Designing a minibinder against a Cytophagales response regulator

This site asks a binder to cover nonpolar surface while accommodating the charges around it. Leucine and isoleucine side chains lie among acidic residues on the target's helices, beside a loop offering proline, tyrosine and backbone groups that can hydrogen bond.

The target is a response regulator from Cytophagales, or possibly one domain of it: MRTLLIIEDNTDIREGTVELLELAGFRVLSAPEGNTGLELIHKCKPDLVFCDVLMPGLSGYDVLTSIRRTVEFQDLPFYFISALAEPIDERRGLELGAMGYLKKPYTEDDLLNSINREFSSPGQHT

The starting binder is a helical protein of 63 residues: PLTPEEEAAYLRLYSHIAKNRPGEISEETIRIAERAARRAGTEEQRKKIRFYIGQIKGALARQ

Computed backbone of the complex, before any changes:
Amino acid sequence: MRTLLIIEDNTDIREGTVELLELAGFRVLSAPEGNTGLELIHKCKPDLVFCDVLMPGLSGYDVLTSIRRTVEFQDLPFYFISALAEPIDERRGLELGAMGYLKKPYTEDDLLNSINREFSSPGQHT
Amino acid sequence: PLTPEEEAAYLRLYSHIAKNRPGEISEETIRIAERAARRAGTEEQRKKIRFYIGQIKGALARQ
């Protein structure tokens, strides 16, 4: 079973996303801000992280920068969640080592497509 | 299963999210969707409805 981490400060988005991903068959961890998210990454070592870019305190960029300093997490799949779809934000995310980004608001398909690209084994039946 | 009214509300949530127009959804549609989530016959349907309600409410908060 794959473990996902959602770092998102909006409770409605965070809780709804957790429930949807659990329905899809994942173990899901969540954090309402960057410091708790970092603690969960180090302690629980999730298989994929979705992290909001703009949060009070640590930004998504700060979280990614921090984990990339550790060899263990240099290849951890990390997606930003952003309302900002400007090309500059996309380029900066890729330069920091993010695998991609997810625009808010997002659909179930947007979310699951991002996950399927990373795992190639989506848990579908035949 | 959802009633026709509840199904229409759910489809409106999805449509407004996919078109990136969450703010155009009516308060009445949100109320119908919330009722749909409470009355959904399966956990799958309830969680999906709640997911889209959450996306709409998050967008309306704009913070």

All structures and effects on binding described here come from computation, not experiment. Each variant makes one edit to the reference, meaning the best design so far.

1. Is Q55M, in binder helix 3, predicted to bind better or worse than the reference? Worse. Glutamine lies against target P105 and Y106 and hydrogen bonds to the Y106 backbone. Methionine keeps both neighbors and reaches target I13 but loses the bond, which seems to be worth more than the added nonpolar contact.

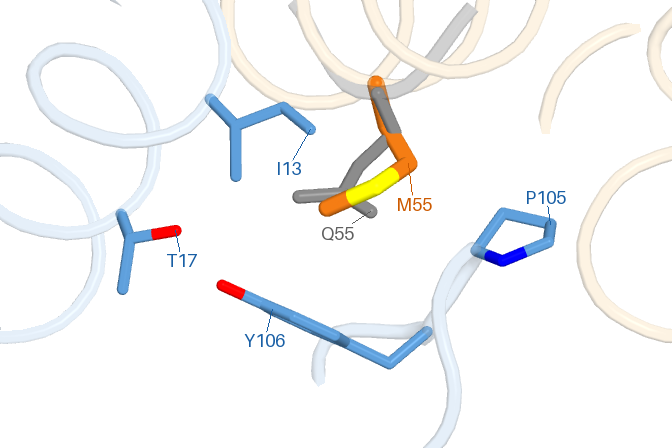
Q55M near target I13, T17, P105 and Y106, with the old side chain gray, the new one orange and target residues blue, as in all close-ups. Here and below, any dashes link polar atoms that lie close in one sampled model; the text counts only contacts that most of the models share.

2. Does F51H, also in helix 3, improve predicted binding? No, it makes it much worse. Phenylalanine spans target G16, T17 and L20 on a helix and the stretch from Y106 to E108. With histidine, no reliable pose emerges. A smaller, polar ring probably suits this partly nonpolar surface poorly.

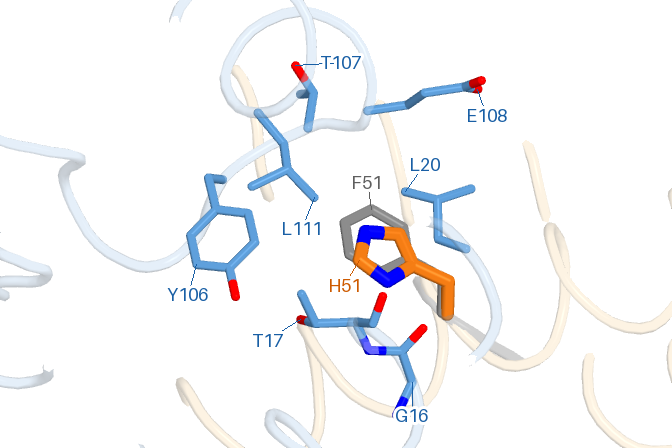
F51H laid onto the earlier design's pose, near target G16, T17, L20, Y106 and E108.

3. Does predicted binding go down after F51Y? Yes, sharply. Tyrosine keeps the ring that bridges the target's helix and loop, yet the model cannot place the binder with confidence. The added hydroxyl may lack room or a hydrogen-bonding partner.

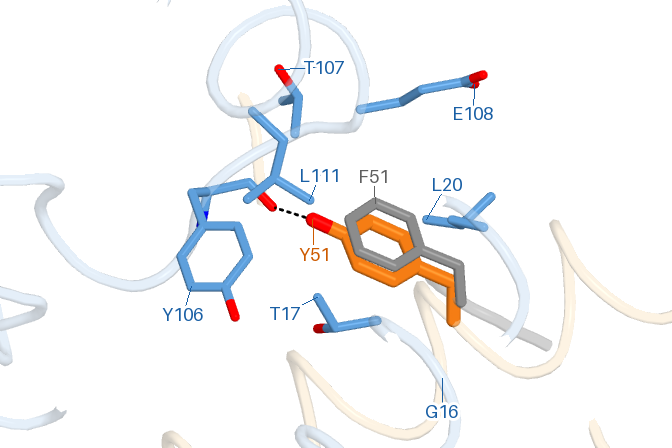
F51Y near target G16, T17, L20, Y106 and E108.

4. Does Y52H, in helix 3, leave predicted binding unchanged? No, binding goes up. Histidine retains tyrosine's contact with target T107 and its hydrogen bond to the E108 backbone, and also rests against E108. Elsewhere, binder Y14 gains a hydrogen bond to target D109, binder K48 settles against E108, and binder F51 reaches target L111. The smaller ring may let the surfaces fit more closely. Y52H joins the reference.

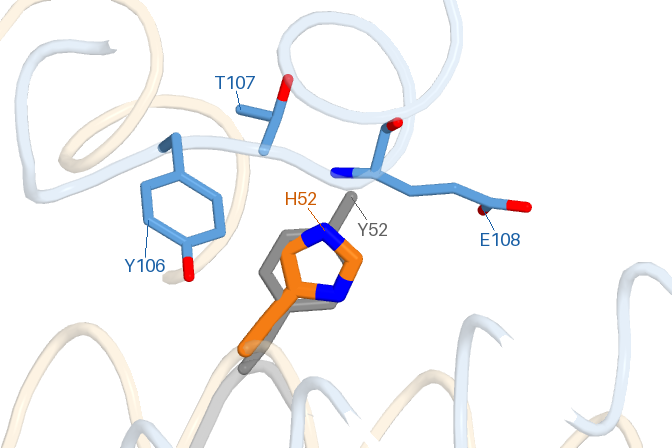
Y52H near target Y106, T107 and E108.

5. How does I17L, in binder helix 1, alter the modelled interaction? It greatly diminishes it. Isoleucine covers target P105, Y106 and T107, whereas leucine touches only P105. The two are the same size, so where the side chain branches appears to determine its fit along this loop.

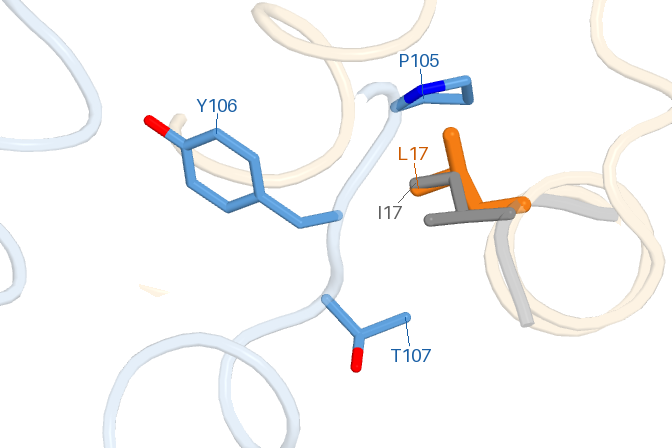
I17L near target P105, Y106 and T107.

6. Should we expect better or worse binding from G54R, in helix 3? Better. Glycine only grazes target D12 and I13, while arginine lies against D12. Its positive charge plausibly suits this acidic area, although no salt bridge is assigned. The gain comes even as binder F51 loses touch with target E108 and L111. The reference now carries Y52H and G54R.

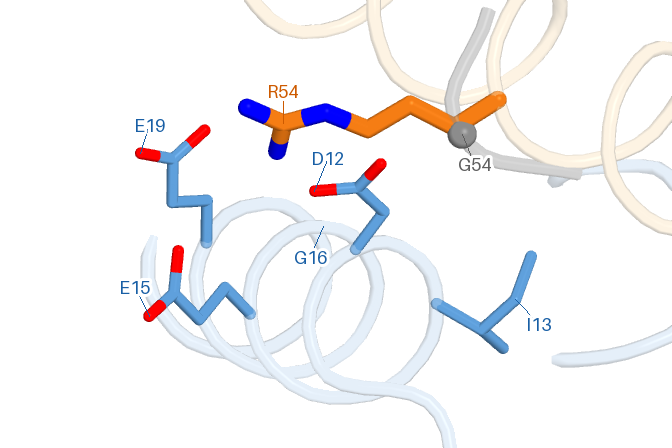
G54R near target D12, I13, E15, G16 and E19.

7. Does F51W improve computed binding? No, it makes it far worse. In the reference, phenylalanine fits against target G16, T17, L20, Y106 and T107, but tryptophan yields no dependable pose. Its double ring may be too large, so being aromatic and hydrophobic is apparently not enough.

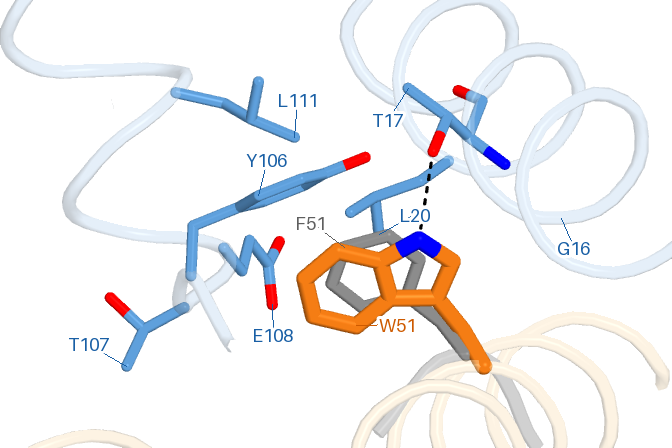
F51W near target G16, T17, L20, Y106 and T107.

8. Does predicted binding fall with H52P? Yes, steeply. Proline gives up histidine's contacts with target T107 and E108, including the backbone hydrogen bond, and may distort helix 3. Binder Y14 also loses its bond to target D109, and binder F51 and Q55 lose target T17 and P105, respectively. Gains elsewhere, including a salt bridge from binder R54 to target D12, do not compensate.

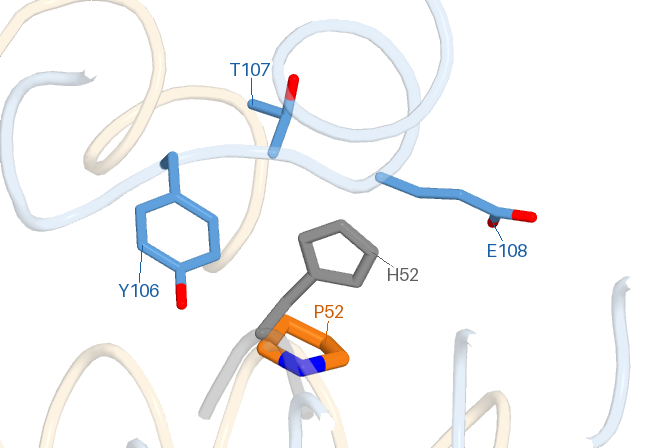
H52P near target Y106, T107 and E108.

9. Does K48R, in helix 3, leave predicted binding unchanged? Yes, essentially. Both side chains lie against target E108 and form a salt bridge with it. Arginine also reaches target L23, with no clear benefit. Either positive residue seems to serve, and the reference keeps lysine.

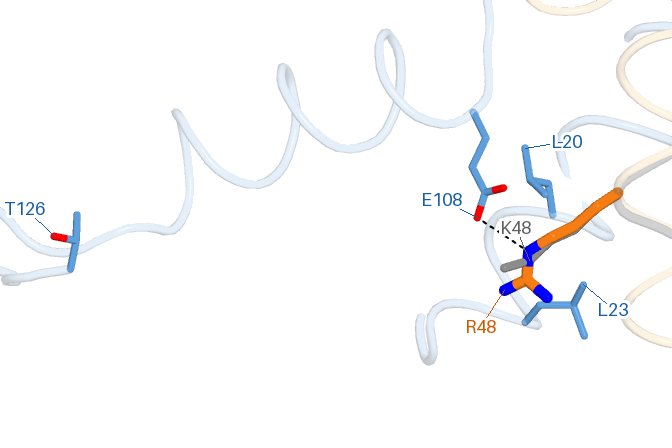
K48R near target L20, L23 and E108.

10. What does A18V, in helix 1, do to the modelled interaction? It weakens it greatly. Alanine and valine both just brush target T107, and binder F51 regains target L111, so the contacts do not explain the loss. Valine's branching may crowd the binder or disfavor its helix.

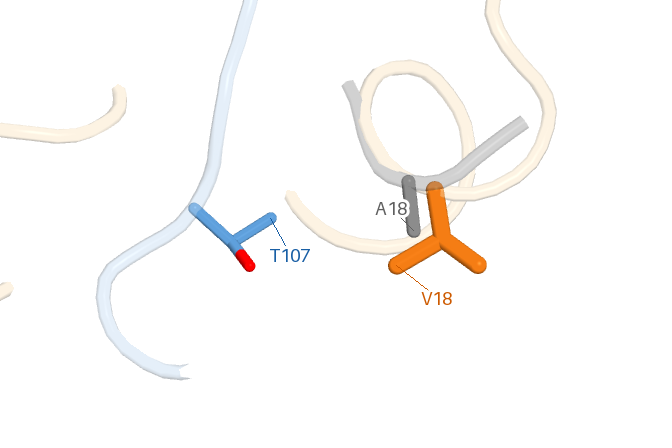
A18V near target T107.

11. Is I49M, in helix 3, expected to bind better or worse than the reference? Much worse. Neither side chain makes lasting contact with the target, yet the interface shifts. Binder F51 loses target T107, binder R54 loses target D12, and binder R62 loses target K104, while binder K48 picks up target L20. Isoleucine may help hold helix 3 in position from within the binder.

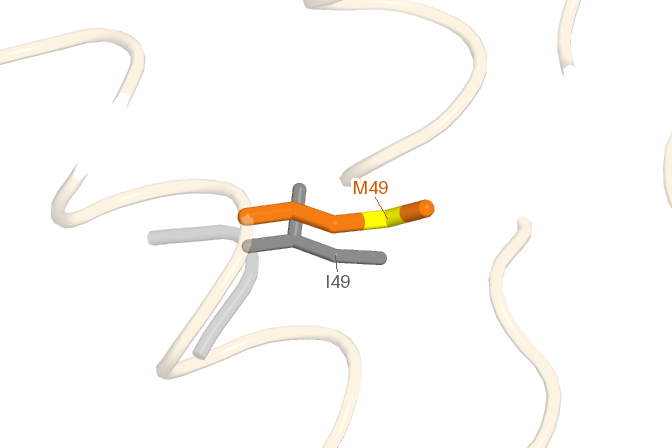
I49M, with no target residue close enough to draw.

12. Does R21K, in the binder loop after helix 1, improve predicted binding? No, it is roughly neutral. Neither residue engages the target consistently, and the positive charge is preserved, which probably explains the indifference. Arginine stays.

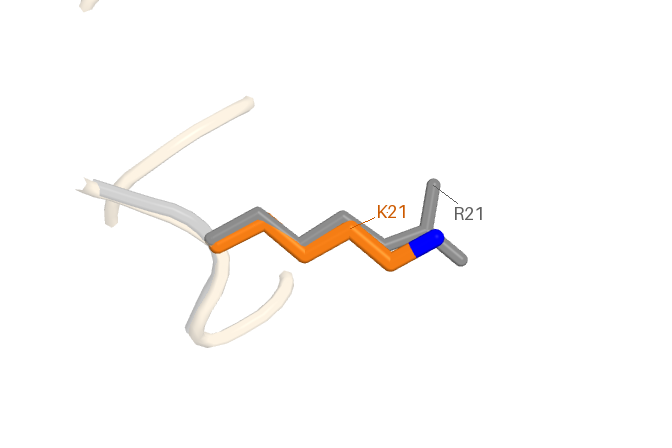
R21K, with no target residue close enough to draw.

13. Does computed binding drop after F51T? Yes, a long way. Threonine replaces the ring between the target's helix and loop with a short polar side chain, and no trustworthy pose results. It probably cannot fill the space. Together with histidine, tyrosine and tryptophan, this suggests a site selective for both size and nonpolar character.

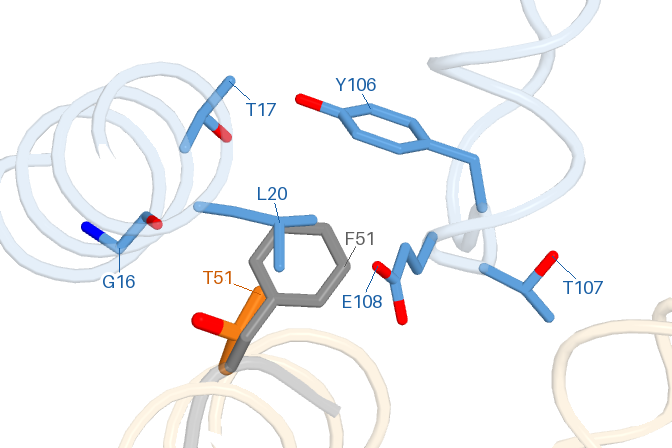
F51T laid onto the earlier design's pose, near target G16, T17, L20, Y106 and T107.

14. Is predicted binding unchanged by A37E, in binder helix 2? Yes, more or less. Neither alanine nor glutamate stays in touch with the target, so the new charge is probably too remote to matter. The reference keeps alanine.

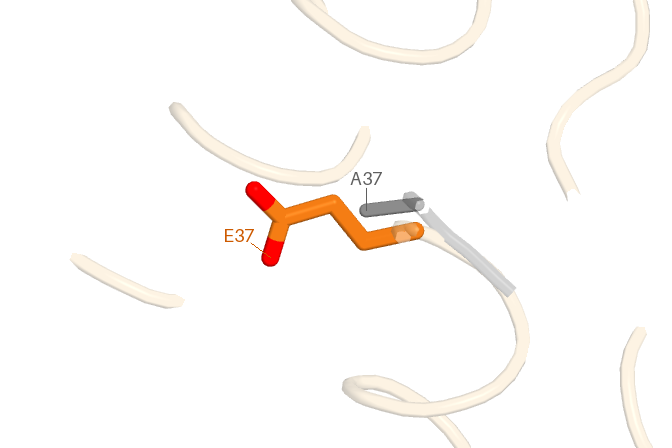
A37E, with no target residue close enough to draw.

15. How does P22I, in the loop after helix 1, alter the modelled interaction? It diminishes it. Both residues touch target P105, and binder N20 gains a contact with target L84, so the contacts offer no explanation. Proline's rigidity may help shape the binder's loop.

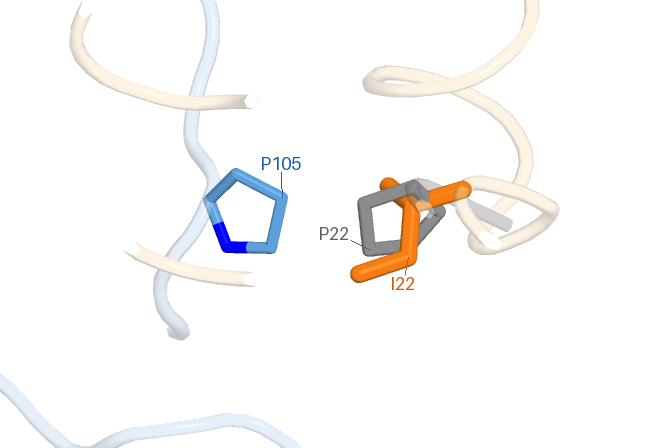
P22I near target P105.

16. Should N20S, in the same binder loop, bind better or worse? Far worse, the model predicts. Asparagine only skims target K103, K104 and P105, yet with serine the complex has no convincing pose. Such light contacts hardly account for this, and asparagine may instead support the local backbone shape.

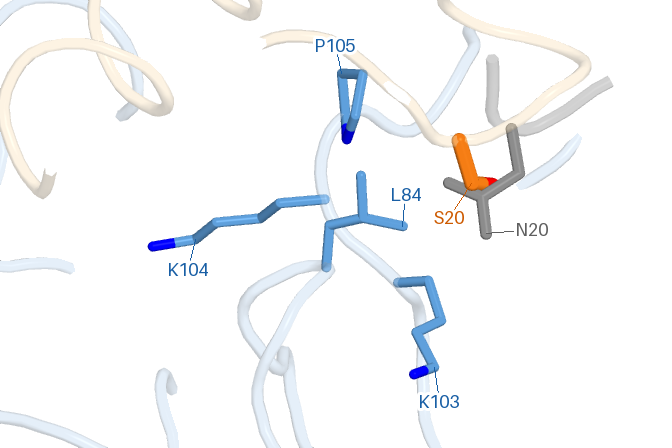
N20S near target L84, K103, K104 and P105.

17. Does R54Q improve predicted binding? No, it makes it much worse. Arginine rests against target D12, while neutral glutamine leaves the binder's placement uncertain. Lost attraction may contribute, but it cannot be the whole story, because uncharged glycine supported a pose here. Glutamine may add bulk without a compensating charge.

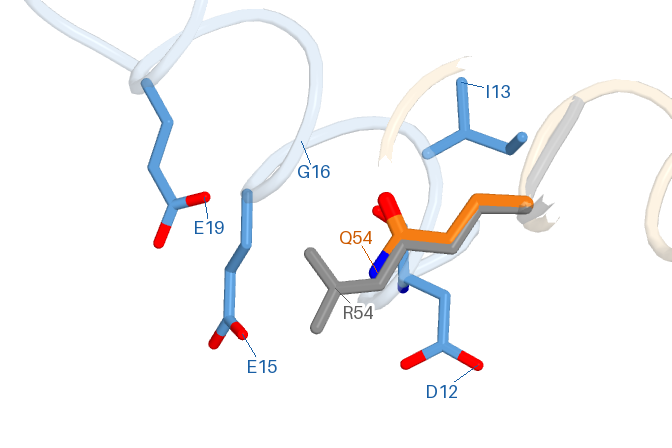
R54Q laid onto the earlier design's pose, near target D12, I13, E15, G16 and E19.

18. Does predicted binding go down with Y14F, in helix 1? Yes, markedly. The ring still meets target T107, but without the hydroxyl it cannot hydrogen bond to target D109. Binder H52, Q55 and R62 also lose contacts with target E108, P105 and A83, respectively, although others form elsewhere. The hydroxyl probably helps hold the binder in register.

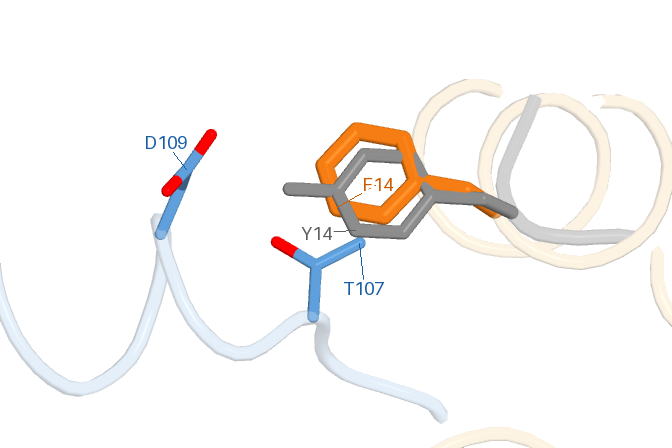
Y14F near target T107 and D109.

The best design overall carries Y52H and G54R. It has a confidently modelled interface and is predicted to bind far better than the start: PLTPEEEAAYLRLYSHIAKNRPGEISEETIRIAERAARRAGTEEQRKKIRFHIRQIKGALARQ

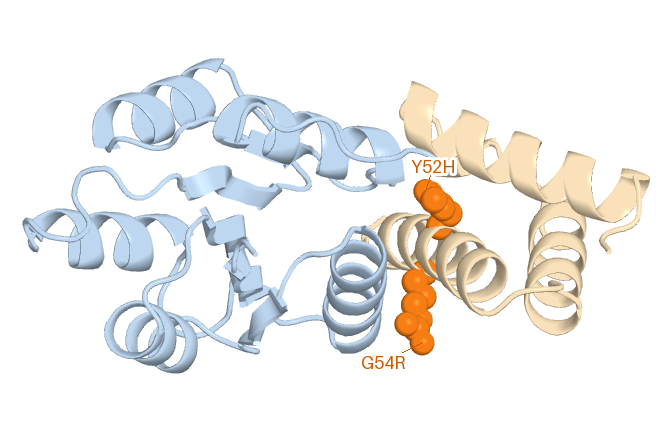
The final complex, with the target pale blue, the binder pale orange and the side chains that differ from the start as orange spheres.

The predictions favor a close nonpolar fit surrounded by well-placed polar groups. Binder position 51 needs phenylalanine to span target G16, T17, L20, Y106 and T107, since the smaller, larger and more polar replacements tried all lose a reliable pose. Binder position 17 prefers isoleucine to leucine along target P105 to T107.

Around this core, the predictions favor hydrogen bonds from binder Y14 to target D109, and from binder H52 and Q55 to the backbones of target E108 and Y106. They also favor positive side chains facing the target's acids: lysine or arginine at binder position 48 for E108, and arginine at 54 for D12.

The modelled results argue against removing those hydrogen-bonding groups, or putting proline at binder position 52 or glutamine at 54. They also favor keeping binder A18, N20, P22 and I49, where replacements lower predicted binding even though direct contact with the target is modest or absent.